Shaping an antibody Fv against a Salmonella alpha amylase C-terminal domain

The surface this antibody covers is mostly loops, with a few strand residues among them. It offers several acidic side chains, a polar patch beside a lysine, and a valine at the end of the chain. The target is an alpha amylase C-terminal domain-containing protein from Salmonella enterica, and the sequence may be just one domain of it. All structures and binding outcomes here come from a predictive model, and none has been measured.

Target sequence: SNCIAFSRSGTEENPGCVVVLSNGDDGEKTLLLGDNYANKTWRDFLGNRNEHVVTNDQGEATFFCNAGSVSVWVIEDV

Starting Fv: VH: EVQLVESGGGLVQPGGSLRLSCAASGFTVDDYAIHWVRQAPGKGLEWVGALAVSGTPYYNSNLKSRFTISRDTSKNTVYLQMNSLRAEDTAVYYCARILTRGLSRAIGYWGQGTLVTVSS VL: DIQMTQSPSSLSASVGDRVTITCRASESISSWLSWYQQKPGKAPKLLIYNANKLQSGVPSRFSGSGSGTDFTLTISSLQPEDFATYYCKQYYTTPFTFGQGTKVEIK

Structure prediction before any mutation:
Amino acid sequence: SNCIAFSRSGTEENPGCVVVLSNGDDGEKTLLLGDNYANKTWRDFLGNRNEHVVTNDQGEATFFCNAGSVSVWVIEDV
Amino acid sequence: EVQLVESGGGLVQPGGSLRLSCAASGFTVDDYAIHWVRQAPGKGLEWVGALAVSGTPYYNSNLKSRFTISRDTSKNTVYLQMNSLRAEDTAVYYCARILTRGLSRAIGYWGQGTLVTVSS
Amino acid sequence: DIQMTQSPSSLSASVGDRVTITCRASESISSWLSWYQQKPGKAPKLLIYNANKLQSGVPSRFSGSGSGTDFTLTISSLQPEDFATYYCKQYYTTPFTFGQGTKVEIK
Repeated sequence: SNCIAFSRSGTEENPGCVVVLSNGDDGEKTLLLGDNYANKTWRDFLGNRNEHVVTNDQGEATFFCNAGSVSVWVIEDV
Repeated sequence: EVQLVESGGGLVQPGGSLRLSCAASGFTVDDYAIHWVRQAPGKGLEWVGALAVSGTPYYNSNLKSRFTISRDTSKNTVYLQMNSLRAEDTAVYYCARILTRGLSRAIGYWGQGTLVTVSS
Repeated sequence: DIQMTQSPSSLSASVGDRVTITCRASESISSWLSWYQQKPGKAPKLLIYNANKLQSGVPSRFSGSGSGTDFTLTISSLQPEDFATYYCKQYYTTPFTFGQGTKVEIK
């Protein structure tokens, strides 16, 4: 696959993140992050993507990255 | 030590405008979400809105057309601009900070509040 | 908007009593609920966050439980300093909302 994704768990002190990488075309990956991540709004920390991503009731969402690039998604802190 | 100090409250006529300030110390205002919460005399707490770490504002559905939240990072201060004020806006206004940057987004620190009275 | 309904609206109890306050959300909020104590003339103070986690510096007689729609704040042995109004708040989705409050009076 030309696209991979992984997450780092958050804590009370650290929000965690989701990283998506592609060494080819635009990429996307759907991740199930769990109930602790339900209804969270995520933004690309690097600014390579401008959309917000919202996890559903199970903490699941699809995260994107640009071709040959990386996106680092962090929870919008509100 | 985390501290939040509200100011700018006072008496204002209906239809008027008022800007409240929330001066922060012990942290930088663009590192934590800042909320505004109000309490009418003898009544419960009502969420007014918040400014996310990104700078994106969120508002109570009934107030979003009249209230604006902003910040000035050089002064480490968050503002609540209130326009077209009505008698029902009479309340003590609190600014508050979330507890942590992580998953625990409960409001954890509160200012002392500033009283806004809207009366003719 | 998610409505938060507290019960009871007020109660009167003796020192040493076990006190239970409930909070019901109009739709599931997972565990994104906090409890606040407010004394007259003062700002609210955080007691419990994420439904059941005790904030630092809060006496262990306070505890929280629940998930989904039904939540409980318990004071295991009421003390004179617990005279206050208690509020729940959901922070699952904006606009965030508080319950109407529960006033606890001590005889």

Numbering runs sequentially along each chain, not by an antibody scheme. H: and L: mark the binder's heavy and light chains, and target residues have no prefix.

At the start, CDR-H2 meets the target's tail, Glu76 to Val78, while CDR-H3 reaches from Asp77 to the loop around Glu12. CDR-L1 and CDR-L3 cover the Asn36 to Lys40 stretch. Each candidate is built on the best design so far, the baseline, and compared with it.

We begin with L:Trp32 to Arg, replacing a CDR-L1 ring that rests against Asn36 and Lys40. The swap is computed to be neutral. The arginine sits near the similarly charged Lys40, and hydrogen bonds from H:Arg105 to the Glu76 backbone and from L:Tyr92 to Asp57 disappear. The contacts do not explain why this is tolerated.

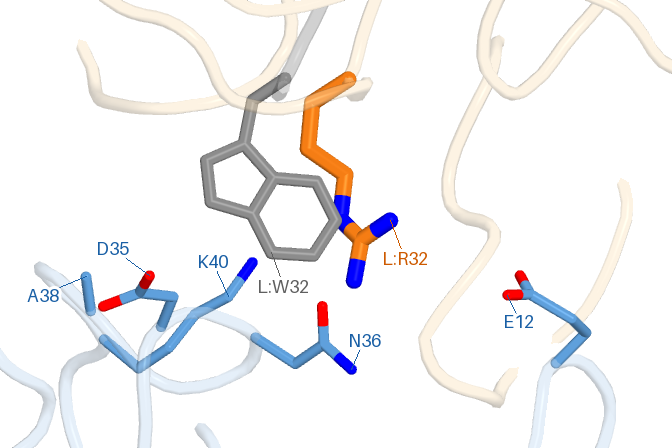
L:Trp32 to Arg near Asn36, Ala38 and Lys40, with the old side chain gray, the new one orange and target residues blue. Dashes in these pictures mark polar contacts in a single prediction; the text goes by what most predictions agree on, which may be fewer bonds.

The next candidate pairs H:Ala33 to Gly in CDR-H1 with L:Tyr49 to Phe in the framework. The alanine touches Val78, and the tyrosine lies against Glu12 and hydrogen-bonds to it. Predicted affinity hardly moves. The glycine only grazes Asp77, as the phenylalanine does Glu12, and H:Arg101 loses its salt bridge to Asp77. H:His35 now meets Val78, which may partly compensate.

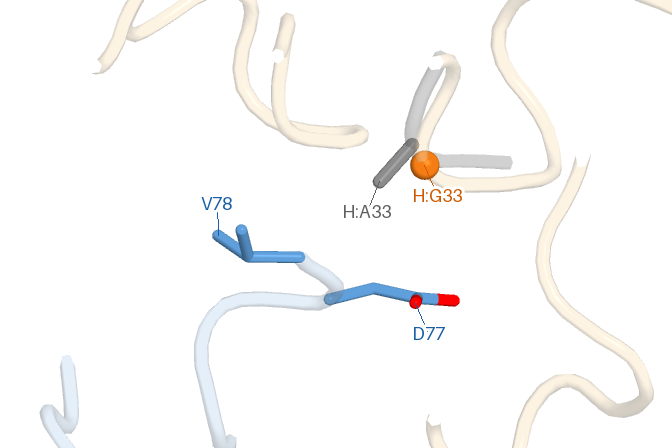
H:Ala33 to Gly beside Asp77 and Val78.

H:Ala52 to Leu comes with H:Leu103 to Asn. The CDR-H2 alanine sits against Glu76 and Val78, while the CDR-H3 leucine contacts Tyr37 and shares a backbone hydrogen bond with Thr11. This pair is computed to be unfavorable, and the model cannot place the antibody reliably. Crowding at the tail or loss of nonpolar contact with Tyr37 could be responsible.

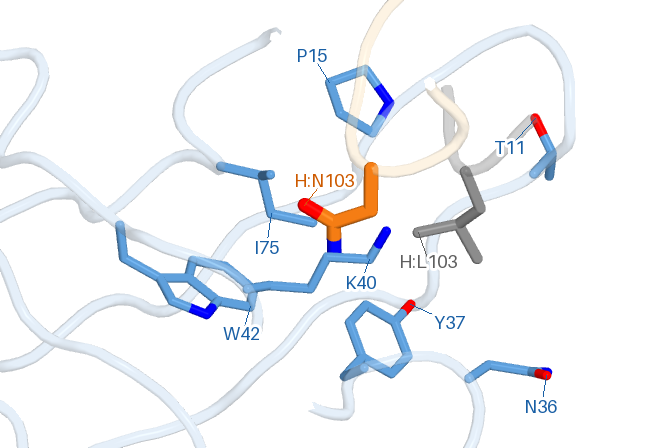
H:Leu103 to Asn, laid onto the baseline pose, near Thr11, Tyr37 and Lys40.

Another candidate combines H:Ala33 to Lys, at the Val78 contact, with H:Ser104 to Gly, where CDR-H3 touches Glu12. Together they are expected to reduce affinity. No dependable pose emerges, so we can only suppose that a long, charged side chain fits poorly by the valine, or that glycine loosens the loop.

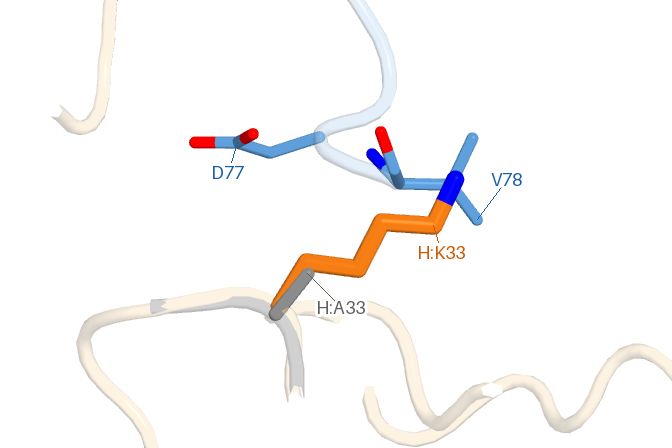
H:Ala33 to Lys, laid onto the baseline pose, with Asp77 and Val78.

L:Trp32 to Ser returns to the ring covering Asn36 and Lys40. Affinity is expected to stay about the same. The serine makes no lasting contact, and since arginine is tolerated too, the ring's packing appears dispensable in this baseline.

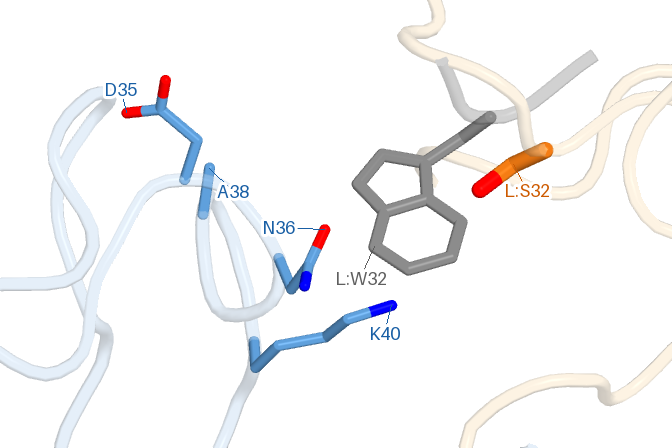
L:Trp32 to Ser with Asp35, Asn36, Ala38 and Lys40.

H:Ser54 to Thr adds a methyl to a CDR-H2 residue that touches Arg43 and hydrogen-bonds to Glu76. The computed effect is negligible. Threonine leans on Glu76 and H:Ala50 reaches Val78, but H:Ala52 loses its packing and H:Val53 its backbone bond to Asp77. The loop seems to resettle without net benefit.

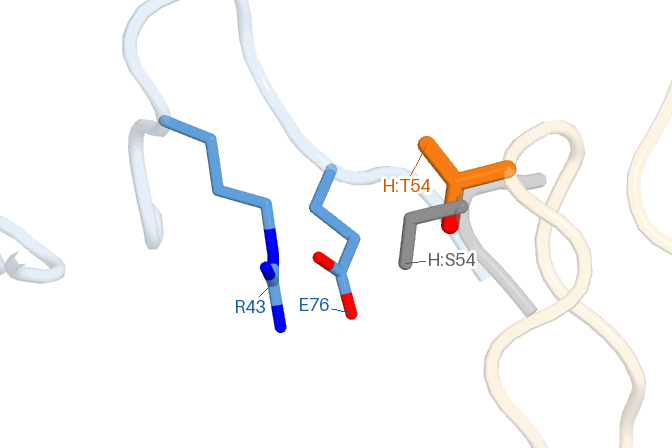
H:Ser54 to Thr near Arg43 and Glu76.

Still on the starting design, H:Thr100 to Tyr is combined with L:Tyr92 to Ser. The CDR-H3 threonine contacts Glu12 and Glu13 and bonds to the Glu12 backbone. The CDR-L3 tyrosine covers Ala38 and Asn39, with hydrogen bonds to Asn39 and Asp57. The combination is expected to enhance affinity and becomes the baseline. H:Tyr100 lies along the glutamates, and L:Ser92 bonds to Asn39. New hydrogen bonds join the H:Leu103 backbone to Lys40 and L:Trp32 to the Ala38 backbone. The loops may seat better around this polar patch, though neither swap can be credited alone.

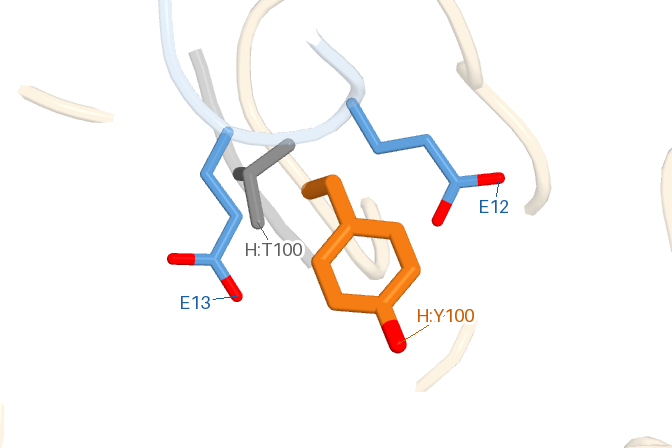
H:Thr100 to Tyr beside Glu12 and Glu13.

H:Gly102 to Asp puts a side chain where CDR-H3 only brushes Asp77 and the loop from Thr11 to Pro15. It is computed to make little difference. The aspartate fits against Pro15 and Ile75 and bonds to the Gly16 backbone, while its own backbone bonds to Lys40 and Asp77. Its charge lies close to Asp77, however, and H:Leu103 gives up its backbone bonds to Thr11 and Lys40, so gains and losses plausibly cancel.

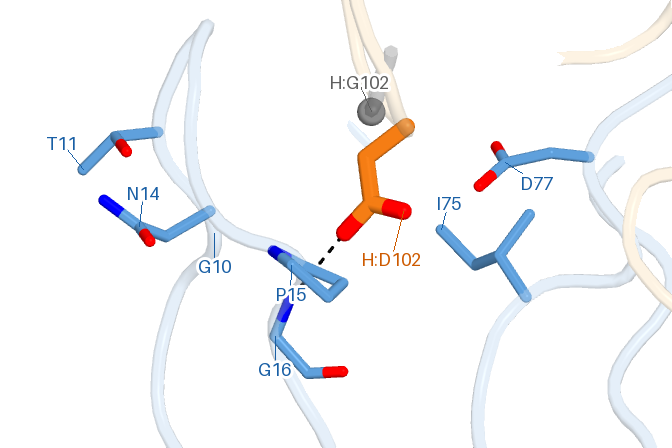
H:Gly102 to Asp among Pro15, Gly16, Ile75 and Asp77.

Further along that loop, H:Ser104 to Asp replaces a serine now barely in reach of Glu12. Expected affinity is essentially unchanged. The aspartate finds no steady partner, which may be why an acid is tolerated here. H:Tyr32 and H:Arg101 pick up Glu13 as H:Tyr100 releases it, and H:Leu103 loses its bond to Thr11.

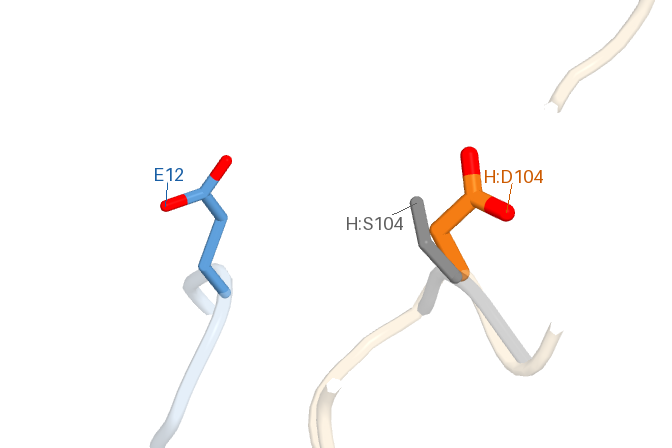
H:Ser104 to Asp near Glu12.

H:Ser54 to Tyr, at the Arg43 and Glu76 contact, is tried with L:Ser28 to Ala, on the fringe of Asn39 and Asp57. The prediction is level with the baseline. The tyrosine lies against Arg43 and Phe45, H:Thr56 takes over bonding to Glu76, and the alanine stays peripheral. Loss of the salt bridge from H:Arg101 to Asp77 may offset the added packing.

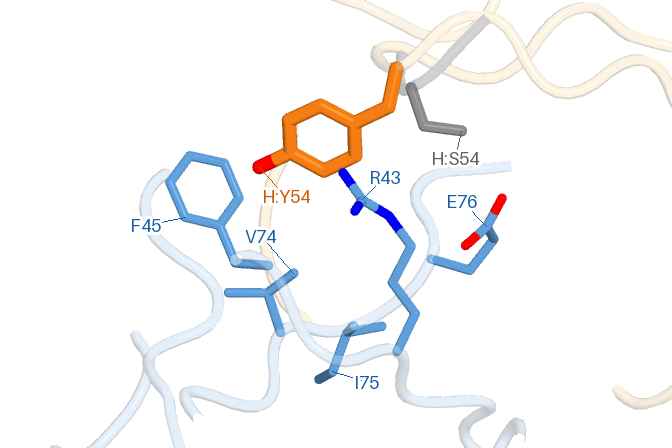
H:Ser54 to Tyr with Arg43, Phe45 and Glu76.

H:Ala52 to Leu appears again, now with H:Arg105 to Ile. The alanine touches Glu76 and Val78. The CDR-H3 arginine forms a salt bridge with Asp77 and bonds to the Glu76 backbone, though it sits near the positive Lys40. This candidate is computed to be strongly unfavorable, with no trustworthy pose. Isoleucine cannot supply those polar contacts, but leucine at H:52 is also suspect, since both candidates carrying it fall behind.

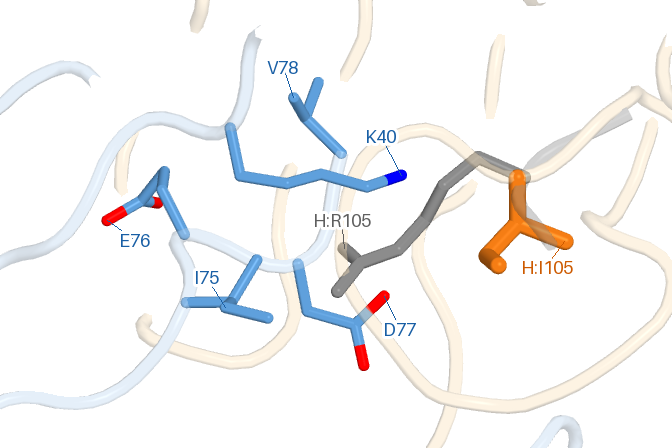
H:Arg105 to Ile, laid onto the baseline pose, near Lys40, Glu76 and Asp77.

L:Phe96 to His changes a CDR-L3 ring that contacts Val78. The swap is computed to be favorable and is carried forward. Histidine keeps that contact, H:Ala50 replaces H:Ala52 against Val78, H:Thr56 bonds to Glu76 and H:Leu103 reaches Gly10, while H:Val53 lets go of Asp77. A smaller, more polar ring may let the acidic tail settle more comfortably.

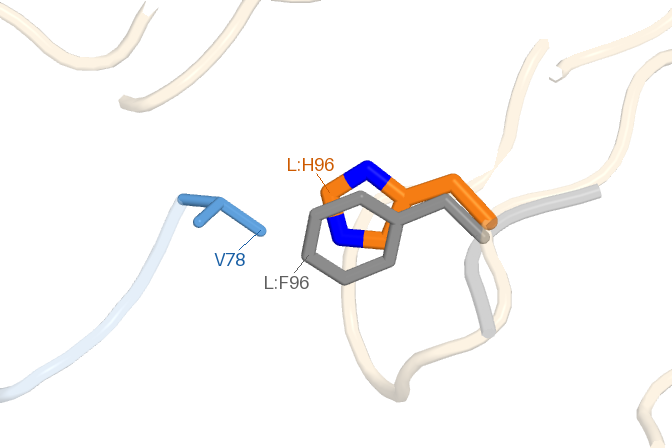
L:Phe96 to His beside Val78.

On this baseline, H:Tyr32 to Arg is paired with H:Ser54 to Asn. The CDR-H1 tyrosine skims Glu13, and the serine bonds to Glu76. No real change in affinity is expected. The arginine forms a salt bridge with Glu13 while the asparagine loses steady contact, perhaps an even trade.

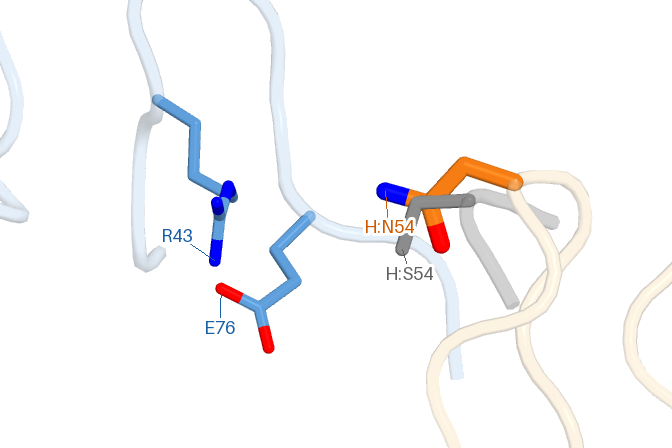
H:Ser54 to Asn near Arg43 and Glu76.

H:Tyr32 to Asn and L:Ser30 to Arg both alter marginal contacts, the former with Glu13 and the latter with Ala38 and Asn39. The pair is computed to be neutral. The asparagine has no stable partner, but the arginine forms a salt bridge with Asp35, touches Ala38 and bonds to the Asp57 backbone. CDR-H3 rearranges its bonds to Glu12, and bonds to Glu76 and Lys40 are lost elsewhere, possibly cancelling the gain.

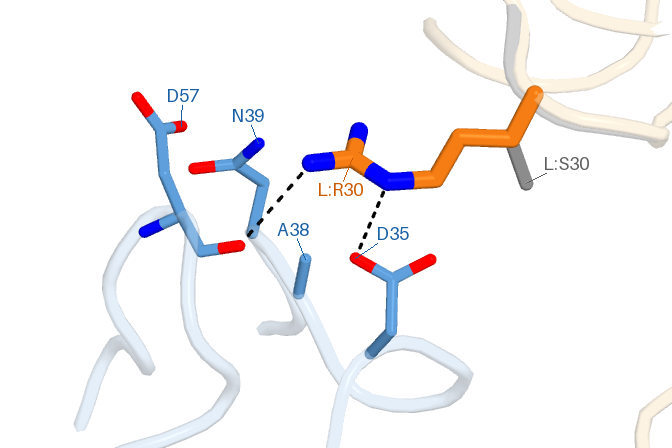
L:Ser30 to Arg, with the baseline binder laid onto the new pose, near Asp35, Ala38, Asn39 and Asp57.

H:Gly102 to Asp now comes with H:Arg105 to Asn. In this baseline the glycine shares a backbone bond with Glu12, and the arginine lies against Asp77 and Val78, bonding to the Asp77 backbone. These swaps are expected to enhance affinity, and both are kept. H:Asp102 makes the same contacts as before, still near the charge of Asp77. H:Asn105 hydrogen-bonds to Asp77, and H:Val53 regains its hold there. Because the aspartate alone is neutral on an earlier baseline, the shorter, uncharged asparagine may help accommodate it near Lys40. However, the asparagine is never tried alone, and L:His96 has arrived in between.

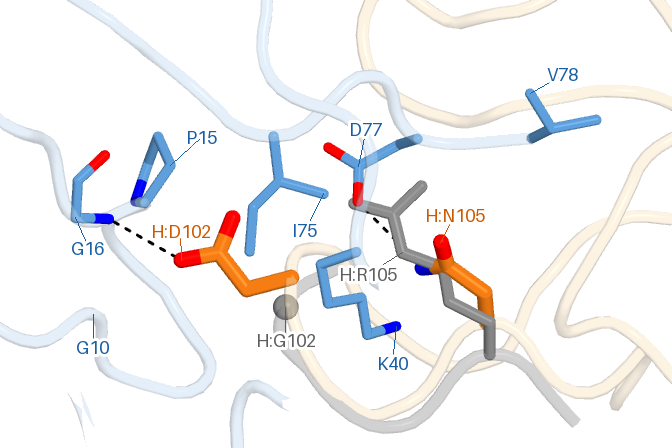
H:Gly102 to Asp and H:Arg105 to Asn among Pro15, Gly16, Lys40, Ile75 and Asp77.

That candidate is the best overall, carrying H:Tyr100, H:Asp102, H:Asn105, L:Ser92 and L:His96. It is computed to be far more favorable than the start, although confidence in its modelled interface is only moderate.

Final Fv: VH: EVQLVESGGGLVQPGGSLRLSCAASGFTVDDYAIHWVRQAPGKGLEWVGALAVSGTPYYNSNLKSRFTISRDTSKNTVYLQMNSLRAEDTAVYYCARILYRDLSNAIGYWGQGTLVTVSS VL: DIQMTQSPSSLSASVGDRVTITCRASESISSWLSWYQQKPGKAPKLLIYNANKLQSGVPSRFSGSGSGTDFTLTISSLQPEDFATYYCKQYSTTPHTFGQGTKVEIK

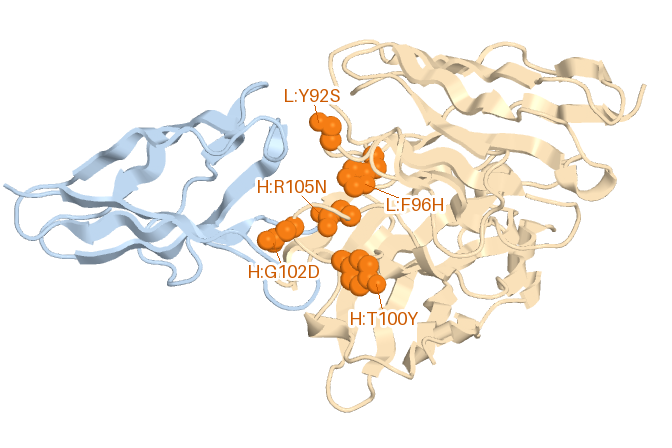
The final complex, with the target pale blue, the binder pale orange and side chains that differ from the start as orange spheres.

The predictions favor a binder that encloses the target's tail. Val78 is surrounded by the small H:Ala33 and L:Thr94 and the rings of H:His35, H:Tyr58 and L:His96, where histidine is preferred to phenylalanine. Glu76 takes hydrogen bonds from H:Ser54 and H:Tyr58, while Asp77 pairs with the positive H:Arg101, the polar H:Asn105 and the H:Val53 backbone. Beyond the tail, they favor aspartate at H:102 against Pro15 and Ile75 when paired with asparagine at H:105, and tyrosine at H:100 over Glu12 when paired with a small serine at L:92. The nonpolar H:Leu103 covers Asn36 and Tyr37.

The swaps tried at L:32, H:32 and H:54 bring no predicted gain, even where a new salt bridge forms. The changes to avoid, with the caution that each appears only in a pair, are long side chains at H:33 or H:52, asparagine at H:103, glycine at H:104, and a nonpolar residue at H:105 facing Asp77.